# Reshaping a nanobody against a bacterial MIP18 family-like protein

The target was a bacterial MIP18 family-like domain-containing protein.

Target sequence: MPPARPKKEEIEMTTTLITKEQIMDALKPIQDPELSIGIVDLGLIYDAKFDESTKKIIVEMTLTSPGCPVGPQLMAAVHTKAAGIPGVSDAEVKLVWTPKWDPKIMASEEAKDQLGIF

Starting nanobody, numbered sequentially along the chain: QVQLVESGGGSVQAGGSLRLSCVASGDISIIKQLGWFRQAPGKEREGVAALGLGSPHTYYADSVKGRFTVSLDNAKNTVYLQMNSLKPEDTALYYCAASRYPLFGMLRPDNYSYWGQGTQVTVSA

In silico complex, binder last:
């Protein structure tokens, strides 16, 4: 039984809002291969949002340094996971350098512990 | 699932003080950051103050720096907002919010997934 809605209800199972939490959950398994720490826990994801009009996910992320040799690999993994969320048409992964990544502020307590930061 | 319950709102005259409390319950071990937000009628919800769990760092909107203090009592699972030198422009519905993820932009409402019901603060001229 489909739920009711002013516009003839078939639309409410069409409530396809993809939350920032759902996007972050999808990205959580991706690890920095040099550190073996999740990129979400490292604080490398600066923003993740779903554009309801285009059904596109936009992720802004950074890397641990500008010379990170695995940057393209991480960006491709982020794209694959985000674009693979049901209801998503495509994903865009933007590499940003501002603000500069600071794990003392941006990383989870678990990641800071693994990095030896107090 | 995380539940947040605010309390401590009320009416005060300009220059007065209030302390807001937010008690967290449920699966609180998953929380990575906590924040206070406010929304005045006809305005967008805005960040007021926030902190990351286990971090000494606190974050404040420019409009409240030096007047408001956010703090955490881990033993009581309670985050506080001490509001001093209150102004009429501080009048708003104040919300407590939590996030499971360490996202940059501690004062951005869209970085938070768990929200309380809000507590009203009214500051008379």
């Amino acid at each position: 039984m489909p739920p009711a809605r002013p516009k003839k209800e078939e639309i409410e199972m069409t409530t396809t809002l993809i939350t920032k939490e759902q996007i972050m959950d999808a990205l959580k398994p991706i690890q920095d291969p040099e550190l073996s720490i999740g990129i979400v826990d490292l604080g490398l994801i600066y923003d993740a949002k779903f554009d309801e009009s285009t059904k596109k996910i936009i992720v802004e992320m950074t890397l641990t340094s500008p010379g990170c040799p695995v940057g393209p690999q991480l960006m491709a993994a982020v794209h694959t996971k985000a674009a693979g969320i049901p209801g998503v048409s495509d994903a865009e992964v933007k590499l940003v350098w501002t603000p500069k990544w600071d794990p003392k502020i941006m990383a989870s307590e678990e990641a800071k512990d693994q990095l030896g930061i107090f | 699932q995380v539940q947040l319950v605010e309390s401590g709102g009320g009416s005060v005259q300009a220059g007065g003080s209030l302390r807001l409390s937010c008690v967290a319950s449920g699966d609180i071990s998953i929380i990575k950051q906590l924040g206070w937000f406010r929304q005045a009628p006809g305005k967008e919800r805005e960040g007021v103050a926030a902190l990351g769990l286990g971090s000494p760092h606190t974050y404040y909107a420019d409009s409240v720096k030096g007047r408001f203090t956010v703090s955490l009592d881990n033993a009581k699972n309670t985050v506080y907002l001490q509001m001093n030198s209150l102004k009429p422009e501080d009048t708003a519905l104040y919300y407590c919010a939590a996030s499971r993820y360490p996202l940059f932009g501690m004062l951005r409402p869209d970085n938070y997934s768990y929200w309380g019901q809000g507590t009203q603060v009214t500051v008379s001229a």

All structures here were computed rather than measured, so every effect on binding should be read as a prediction.

## 1. G54→S and P102→L

Binder G54, in CDR2, only grazed target E109, while binder P102, in CDR3, lay loosely against target V40, G43, I45, M106 and S108. The variant with both mutations ranked higher than the starting design and became the running best.

S54 hydrogen-bonded to the backbone of target A107, packed against S108 and E109, and made a backbone hydrogen bond with K112. L102 settled against target M106. Either the added polar bonds or the hydrophobic contact could account for the gain.

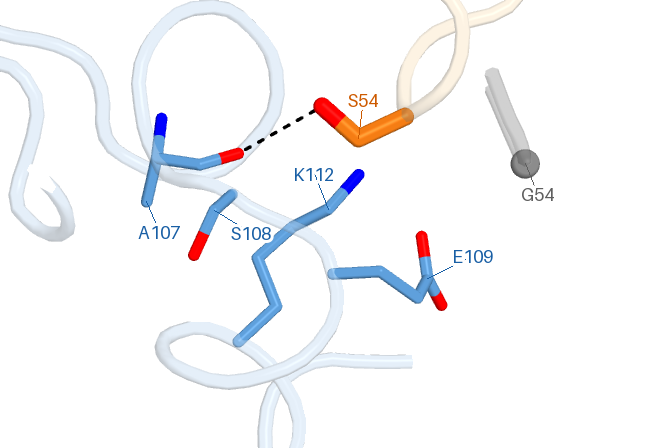
G54→S beside target A107, S108, E109 and K112, with the old side chain in gray, the new one in orange and target residues in blue. Only one of the repeated predictions is pictured each time, with dashes for its possible hydrogen bonds; a bond that most other predictions lack is treated as absent in the text.

## 2. R100→P and S113→T

In the binder's CDR3, R100 formed salt bridges with target E21 and D25, and S113 hydrogen-bonded to the same glutamate. The double mutation scored far below the running best and was dropped.

The variant could not be placed reliably on the target. Proline removes the positive charge and restricts the backbone, which makes it the likelier cause, although its effect was not separated from threonine's.

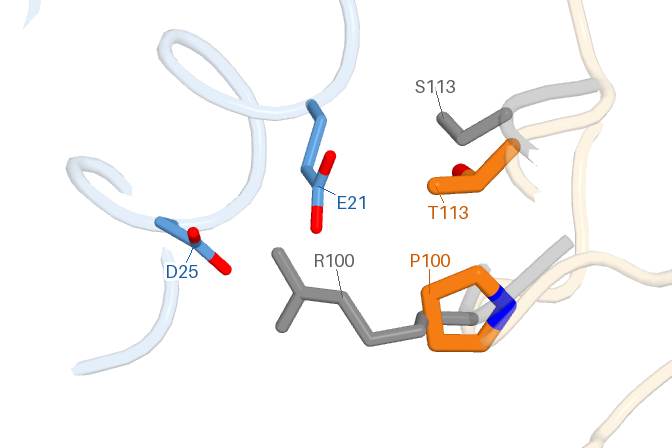
R100→P and S113→T, shown with target E21 and D25.

## 3. L103→Y

Binder L103, in CDR3, rested against target M24. Tyrosine was predicted to be harmless but no improvement, so leucine stayed.

Y103 packed against target K20 as well as M24. The site apparently had room for an aromatic ring without rewarding the extra bulk.

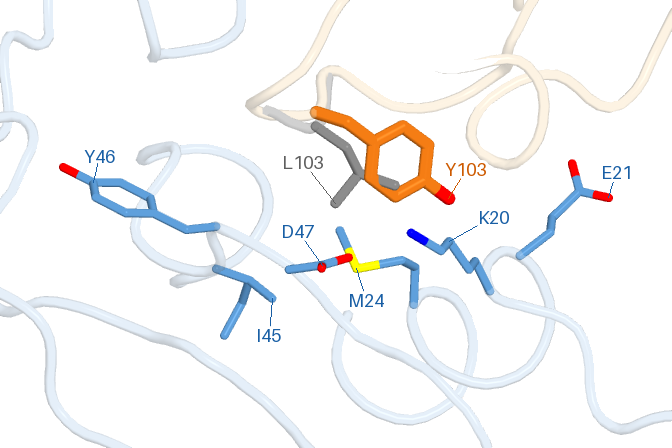
L103→Y among target K20, E21, M24, I45, Y46 and D47.

## 4. F104→I

Binder F104, in CDR3, shared a backbone-to-backbone hydrogen bond with target Y46 and packed against Y46, P99 and M106. The isoleucine variant was expected to be a stronger binder and was carried forward.

I104 preserved the hydrogen bond and the contacts with target Y46 and P99, but not M106. Binder S54 also stopped packing against target S108. These losses do not explain the gain; perhaps the β-branched side chain favored the extended backbone needed for pairing with the target.

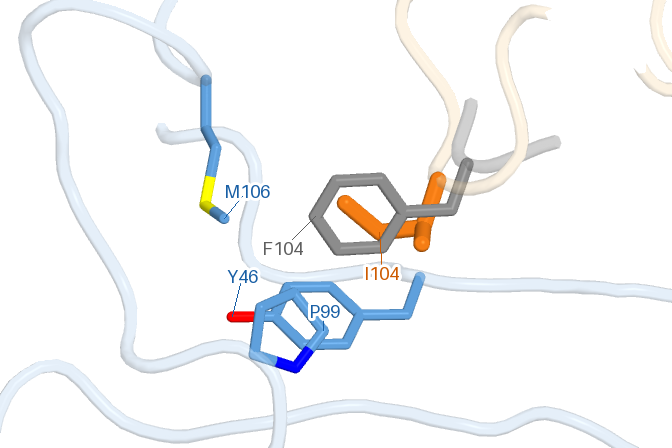
F104→I near target Y46, P99 and M106.

## 5. S113→D

Binder S113 lay against target E21 and hydrogen-bonded to it. With aspartate there, the variant ranked far lower than the running best, and serine was retained.

D113 still touched target E21, but the hydrogen bond was gone and two negative charges now sat together. Repulsion between the carboxylates probably contributed to the large penalty.

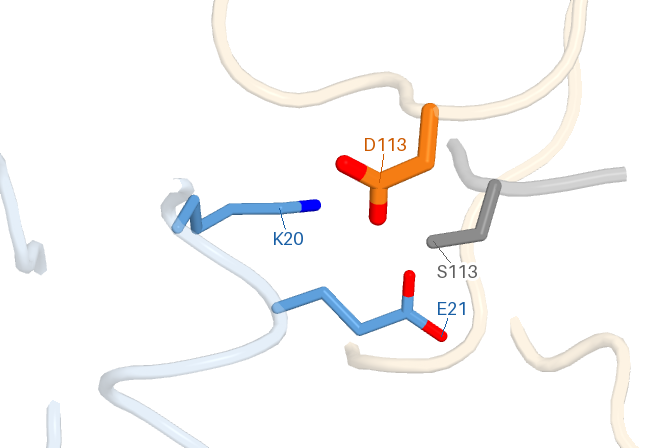
S113→D next to target K20 and E21.

## 6. Y101→W and L102→M

Binder Y101, in CDR3, packed against target E21, M24, D25 and V40 and hydrogen-bonded to D25. Its neighbor L102 now made only light contact with target I45 and M106 through S108. The variant was inferior by the score, and neither mutation was kept.

W101 added contact with target K28 and hydrogen-bonded to E21 instead of D25. M102 brushed target I45, I105 and M106. Losing the bond to D25 may have outweighed the broader packing, though methionine could share the blame.

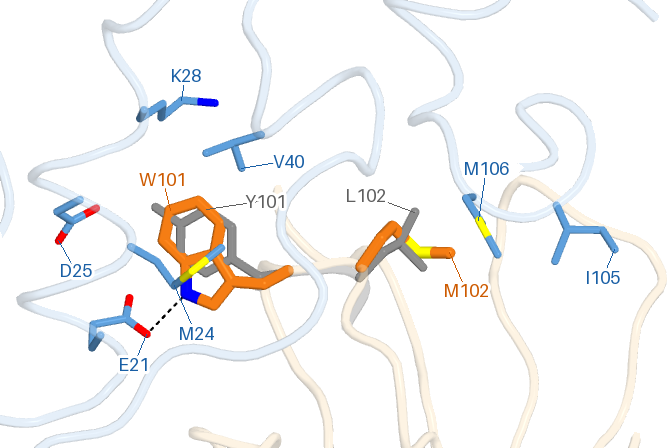
Y101→W and L102→M with target E21, M24, D25, K28, V40, I105 and M106.

## 7. L53→T

Binder L53, in CDR2, had no lasting contact with the target. The threonine variant ranked about level with the running best, which remained unchanged.

T53 did not engage the target either, which probably explains why a smaller, more polar side chain mattered so little.

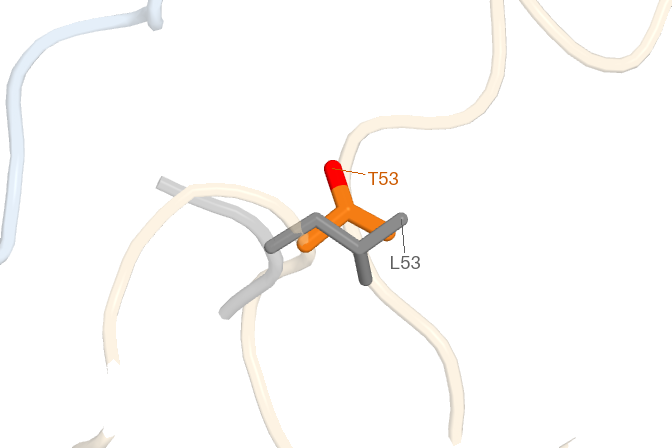
L53→T, with no target residue near enough to be drawn.

## 8. P56→R and M106→W

Neither binder P56, in CDR2, nor binder M106, in CDR3, touched the target consistently. Together the mutations were predicted to be helpful, and both entered the running best.

R56 stayed out of contact, while W106 skimmed target I105. Binder S54 regained its packing against target S108 and added hydrogen bonds to K112 and the backbone of E109. Removing proline may have let CDR2 settle differently, or the indole may have extended the hydrophobic surface; this variant could not distinguish the two.

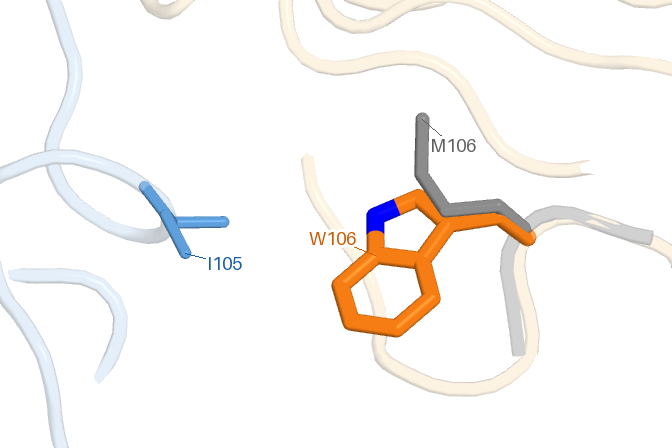
Binder M106→W beside target I105.

## 9. Q33→I

Binder Q33, in CDR1, lacked any persistent target contact. The isoleucine variant scored above the running best and replaced it.

I33 also stayed off the target, yet contacts shifted elsewhere. Binder L103 gained packing against target I45 and Y46, and binder W106 against target I105. Binder S54 lost its bond to target A107, its packing against S108 and its backbone bond with K112. The benefit was probably indirect, perhaps through better support for CDR3.

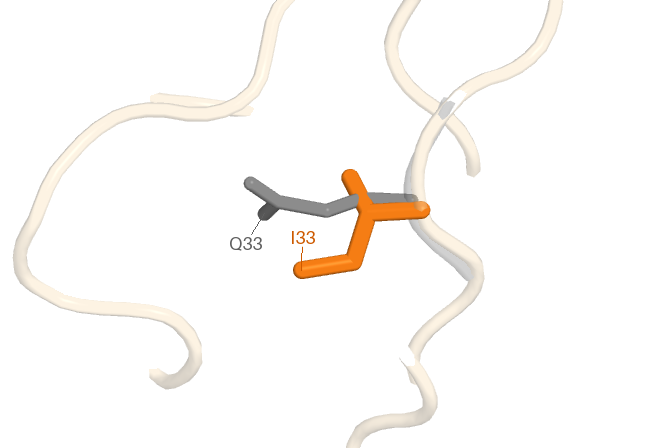
Q33→I, with no target residue within drawing range.

## 10. S54→F

In the running best, binder S54 hydrogen-bonded to target E109 and K112. The phenylalanine variant was expected to be a weaker binder and was set aside.

F54 leaned against target E109 but made neither bond. A bulky nonpolar ring seems a poor substitute for a small hydroxyl beside this charged stretch of helix.

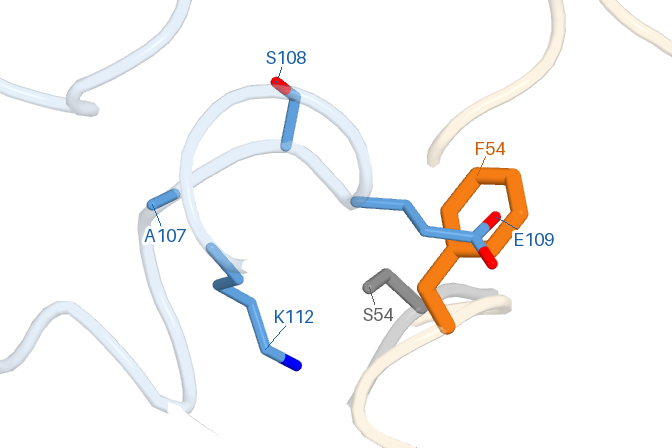
S54→F alongside target A107, S108, E109 and K112.

## 11. Y101→K and L103→M

Binder Y101 contacted target E21, M24, D25 and V40, with a hydrogen bond to D25, while binder L103 covered target M24, I45 and Y46. Mutating both was predicted to be very harmful, so the running best stood.

No dependable binding arrangement emerged, leaving the new contacts unknown. Lysine might look suited to the nearby acids, but it lacks tyrosine's broad ring. That loss plausibly mattered, although L103→M could also have contributed.

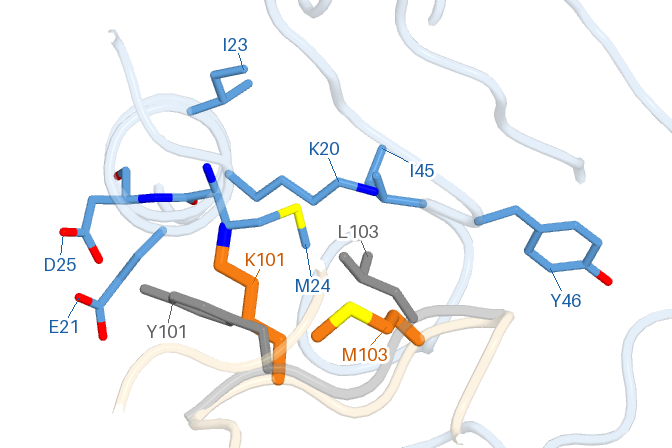
Y101→K and L103→M laid onto the earlier design's pose, with target K20, E21, I23, M24, D25, I45 and Y46.

## 12. K32→R

Binder K32, in CDR1, formed a salt bridge with target E110. Arginine scored about the same, and the running best kept its lysine.

R32 lost the salt bridge and just reached target S108. The unchanged ranking suggests that this charge pair contributed little overall, as is common for pairs exposed to water.

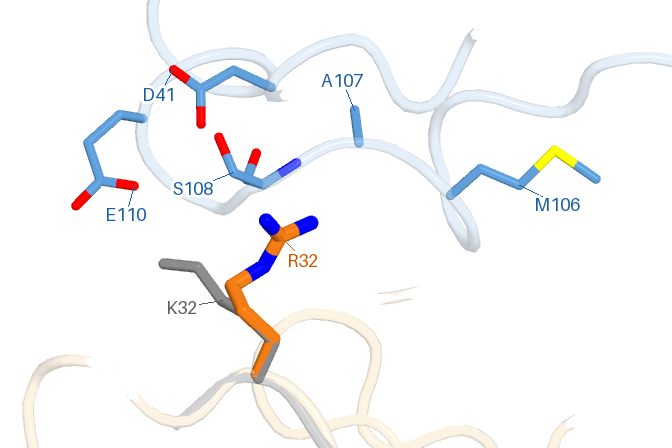
K32→R with target D41, M106, A107, S108 and E110.

## 13. G52→I

Binder G52, in CDR2, made no regular contact with the target. The mutation was predicted to be neutral and was not adopted from this variant.

I52 lightly touched target I105, and binder L102 packed against target M106. Binder S54 recovered its bond to the backbone of target A107 and traded its bond with K112 for a backbone one. These small rearrangements apparently brought no net benefit.

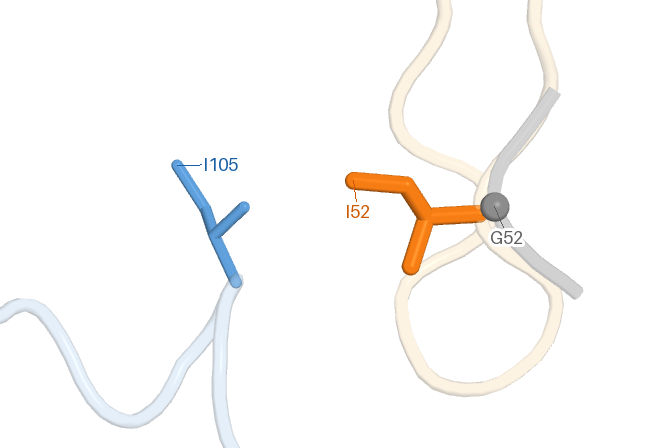
G52→I near target I105.

## 14. K32→R, G52→I, L53→T and H57→Y

On the binder, K32 paired with target E110, G52 and L53 were out of contact, and H57, also in CDR2, rested against target I105. The combined variant was superior by the score, and all four mutations were carried forward.

R32 now hydrogen-bonded to the backbone of target M106 and packed against S108. Y57 lay against target I105, which I52 grazed, and T53 remained unengaged. Binder S54 regained its contacts with target A107 and S108, and its bond with K112 switched to a backbone one.

Three of these mutations had been neutral singly. The gain could therefore reflect Y57 or cooperation among the changes, since H57→Y was never tested alone.

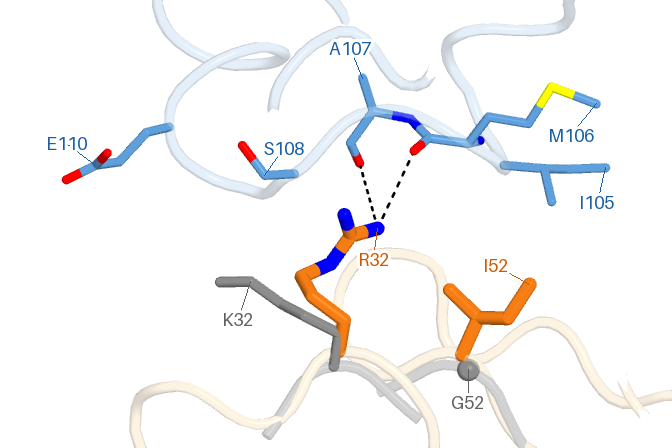
K32→R and G52→I beside target I105, M106, A107, S108 and E110.

## 15. S55→T, L103→M, N111→R and Y114→S

Binder S55, in CDR2, touched target I105. In the binder's CDR3, L103 packed against target K20, M24, I45 and Y46, while N111 and Y114 hydrogen-bonded to target K20 and E21, respectively. This variant ranked lower than the running best and was discarded.

T55 contacted target K104, I105 and K112 and bonded to the I105 backbone, and M103 exchanged target I45 for D47. S114 lost contact altogether. R111 formed a salt bridge with target D47 but sat near the positive K20. Meanwhile, binder R108 lost both its bridge to target D47 and its unfavorable closeness to K20, and binder D110 lost its bridge to K20. Disruption of this polar network is a plausible cause, though no single mutation can be blamed.

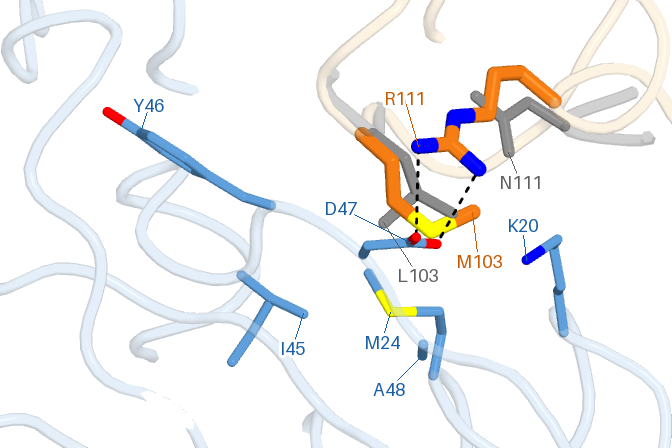
L103→M and N111→R among target K20, M24, I45, Y46, D47 and A48.

## 16. R100→K

Binder R100 packed against target E21 and formed salt bridges with E21 and D25. Lysine scored on a par with arginine, which stayed in place.

K100 reproduced those interactions, suggesting that a positive charge on a long side chain mattered more than arginine's particular shape.

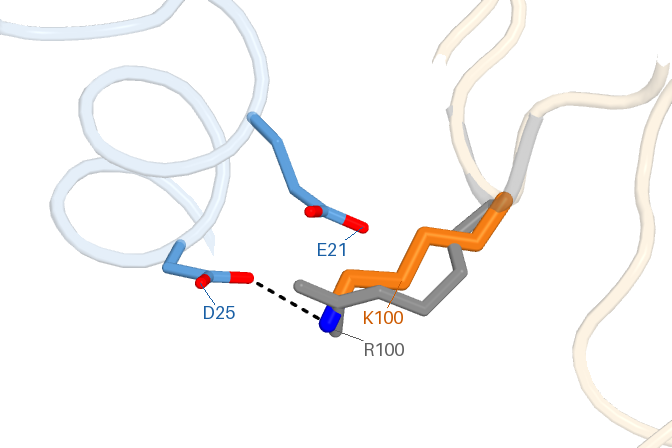
R100→K with target E21 and D25.

## 17. S54→E, Y57→G, L103→D and S113→G

Binder S54 engaged target A107, S108, E109 and K112, and binder Y57 covered target I105. Binder L103 sat against target K20, M24, I45 and Y46, while binder S113 now only brushed target E21. The variant scored far below the running best and was rejected.

Its position on the target was too uncertain to assign contacts. Plausible liabilities include an acid beside target E109, a missing ring over I105 and a charge on a largely hydrophobic patch, but their shares are unknown.

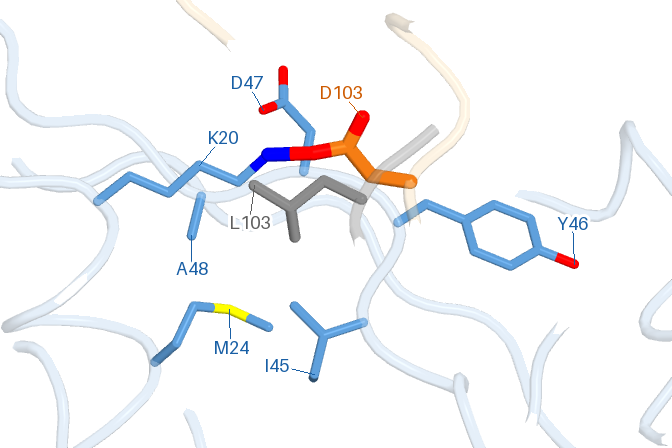
L103→D, shown with target K20, M24, I45, Y46, D47 and A48.

## 18. L103→G

Binder L103 spanned target K20, M24, I45 and Y46. Removing its side chain was predicted to be harmful, and leucine was retained.

G103 kept only faint contact with target I45 and Y46. Lost hydrophobic packing, perhaps with added loop flexibility, would explain why glycine ranked lower where tyrosine had been tolerated.

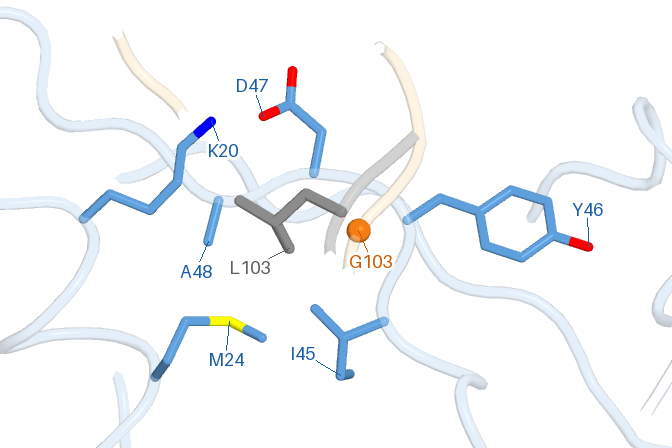
L103→G near target K20, M24, I45, Y46, D47 and A48.

## What the predictions favor

Variant 14 was the overall best, ranking far higher than the starting design, and its interface was predicted with confidence. It carried K32→R, Q33→I, G52→I, L53→T, G54→S, P56→R, H57→Y, P102→L, F104→I and M106→W.

Final sequence: QVQLVESGGGSVQAGGSLRLSCVASGDISIIRILGWFRQAPGKEREGVAALITSSRYTYYADSVKGRFTVSLDNAKNTVYLQMNSLKPEDTALYYCAASRYLLIGWLRPDNYSYWGQGTQVTVSA

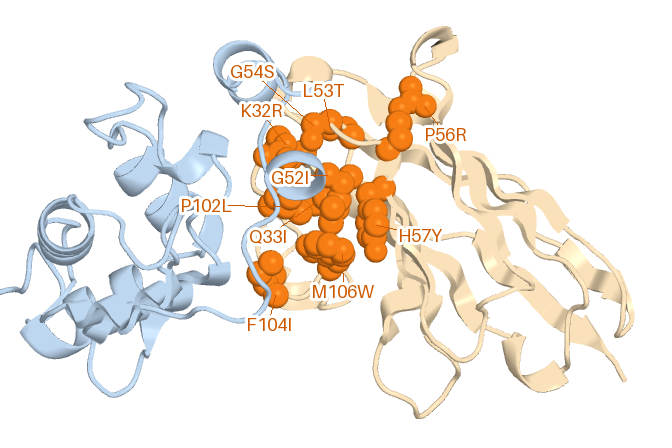
The final complex, with the target in pale blue, the binder in pale orange and side chains that differ from the start as orange spheres.

In the binder's CDR3, the predictions favor arginine or lysine at 100, facing target E21 and D25, and tyrosine at 101 for both packing and hydrogen bonding. Position 103 suits a substantial side chain, leucine or tyrosine, against target M24. At 104, isoleucine is preferred to phenylalanine, with the backbone paired to target Y46. Binder R108, D110, N111 and Y114 appear worth preserving for their polar contacts with target D47, K20 and E21.

Around target I105 through K112, the favored binder has a small hydrogen-bonding residue at 54. It also places Y57 and W106 against target I105, and R32 and L102 against target M106, although these gained their places only in combinations. Isoleucine at binder 33 is favored even without direct contact.

The predictions argue against an acid at binder 113 beside target E21, a bulky ring at 54 and glycine at 103. With less certainty, because other mutations came along, they also disfavor proline at 100, replacing Y101 and putting a negative charge at 103.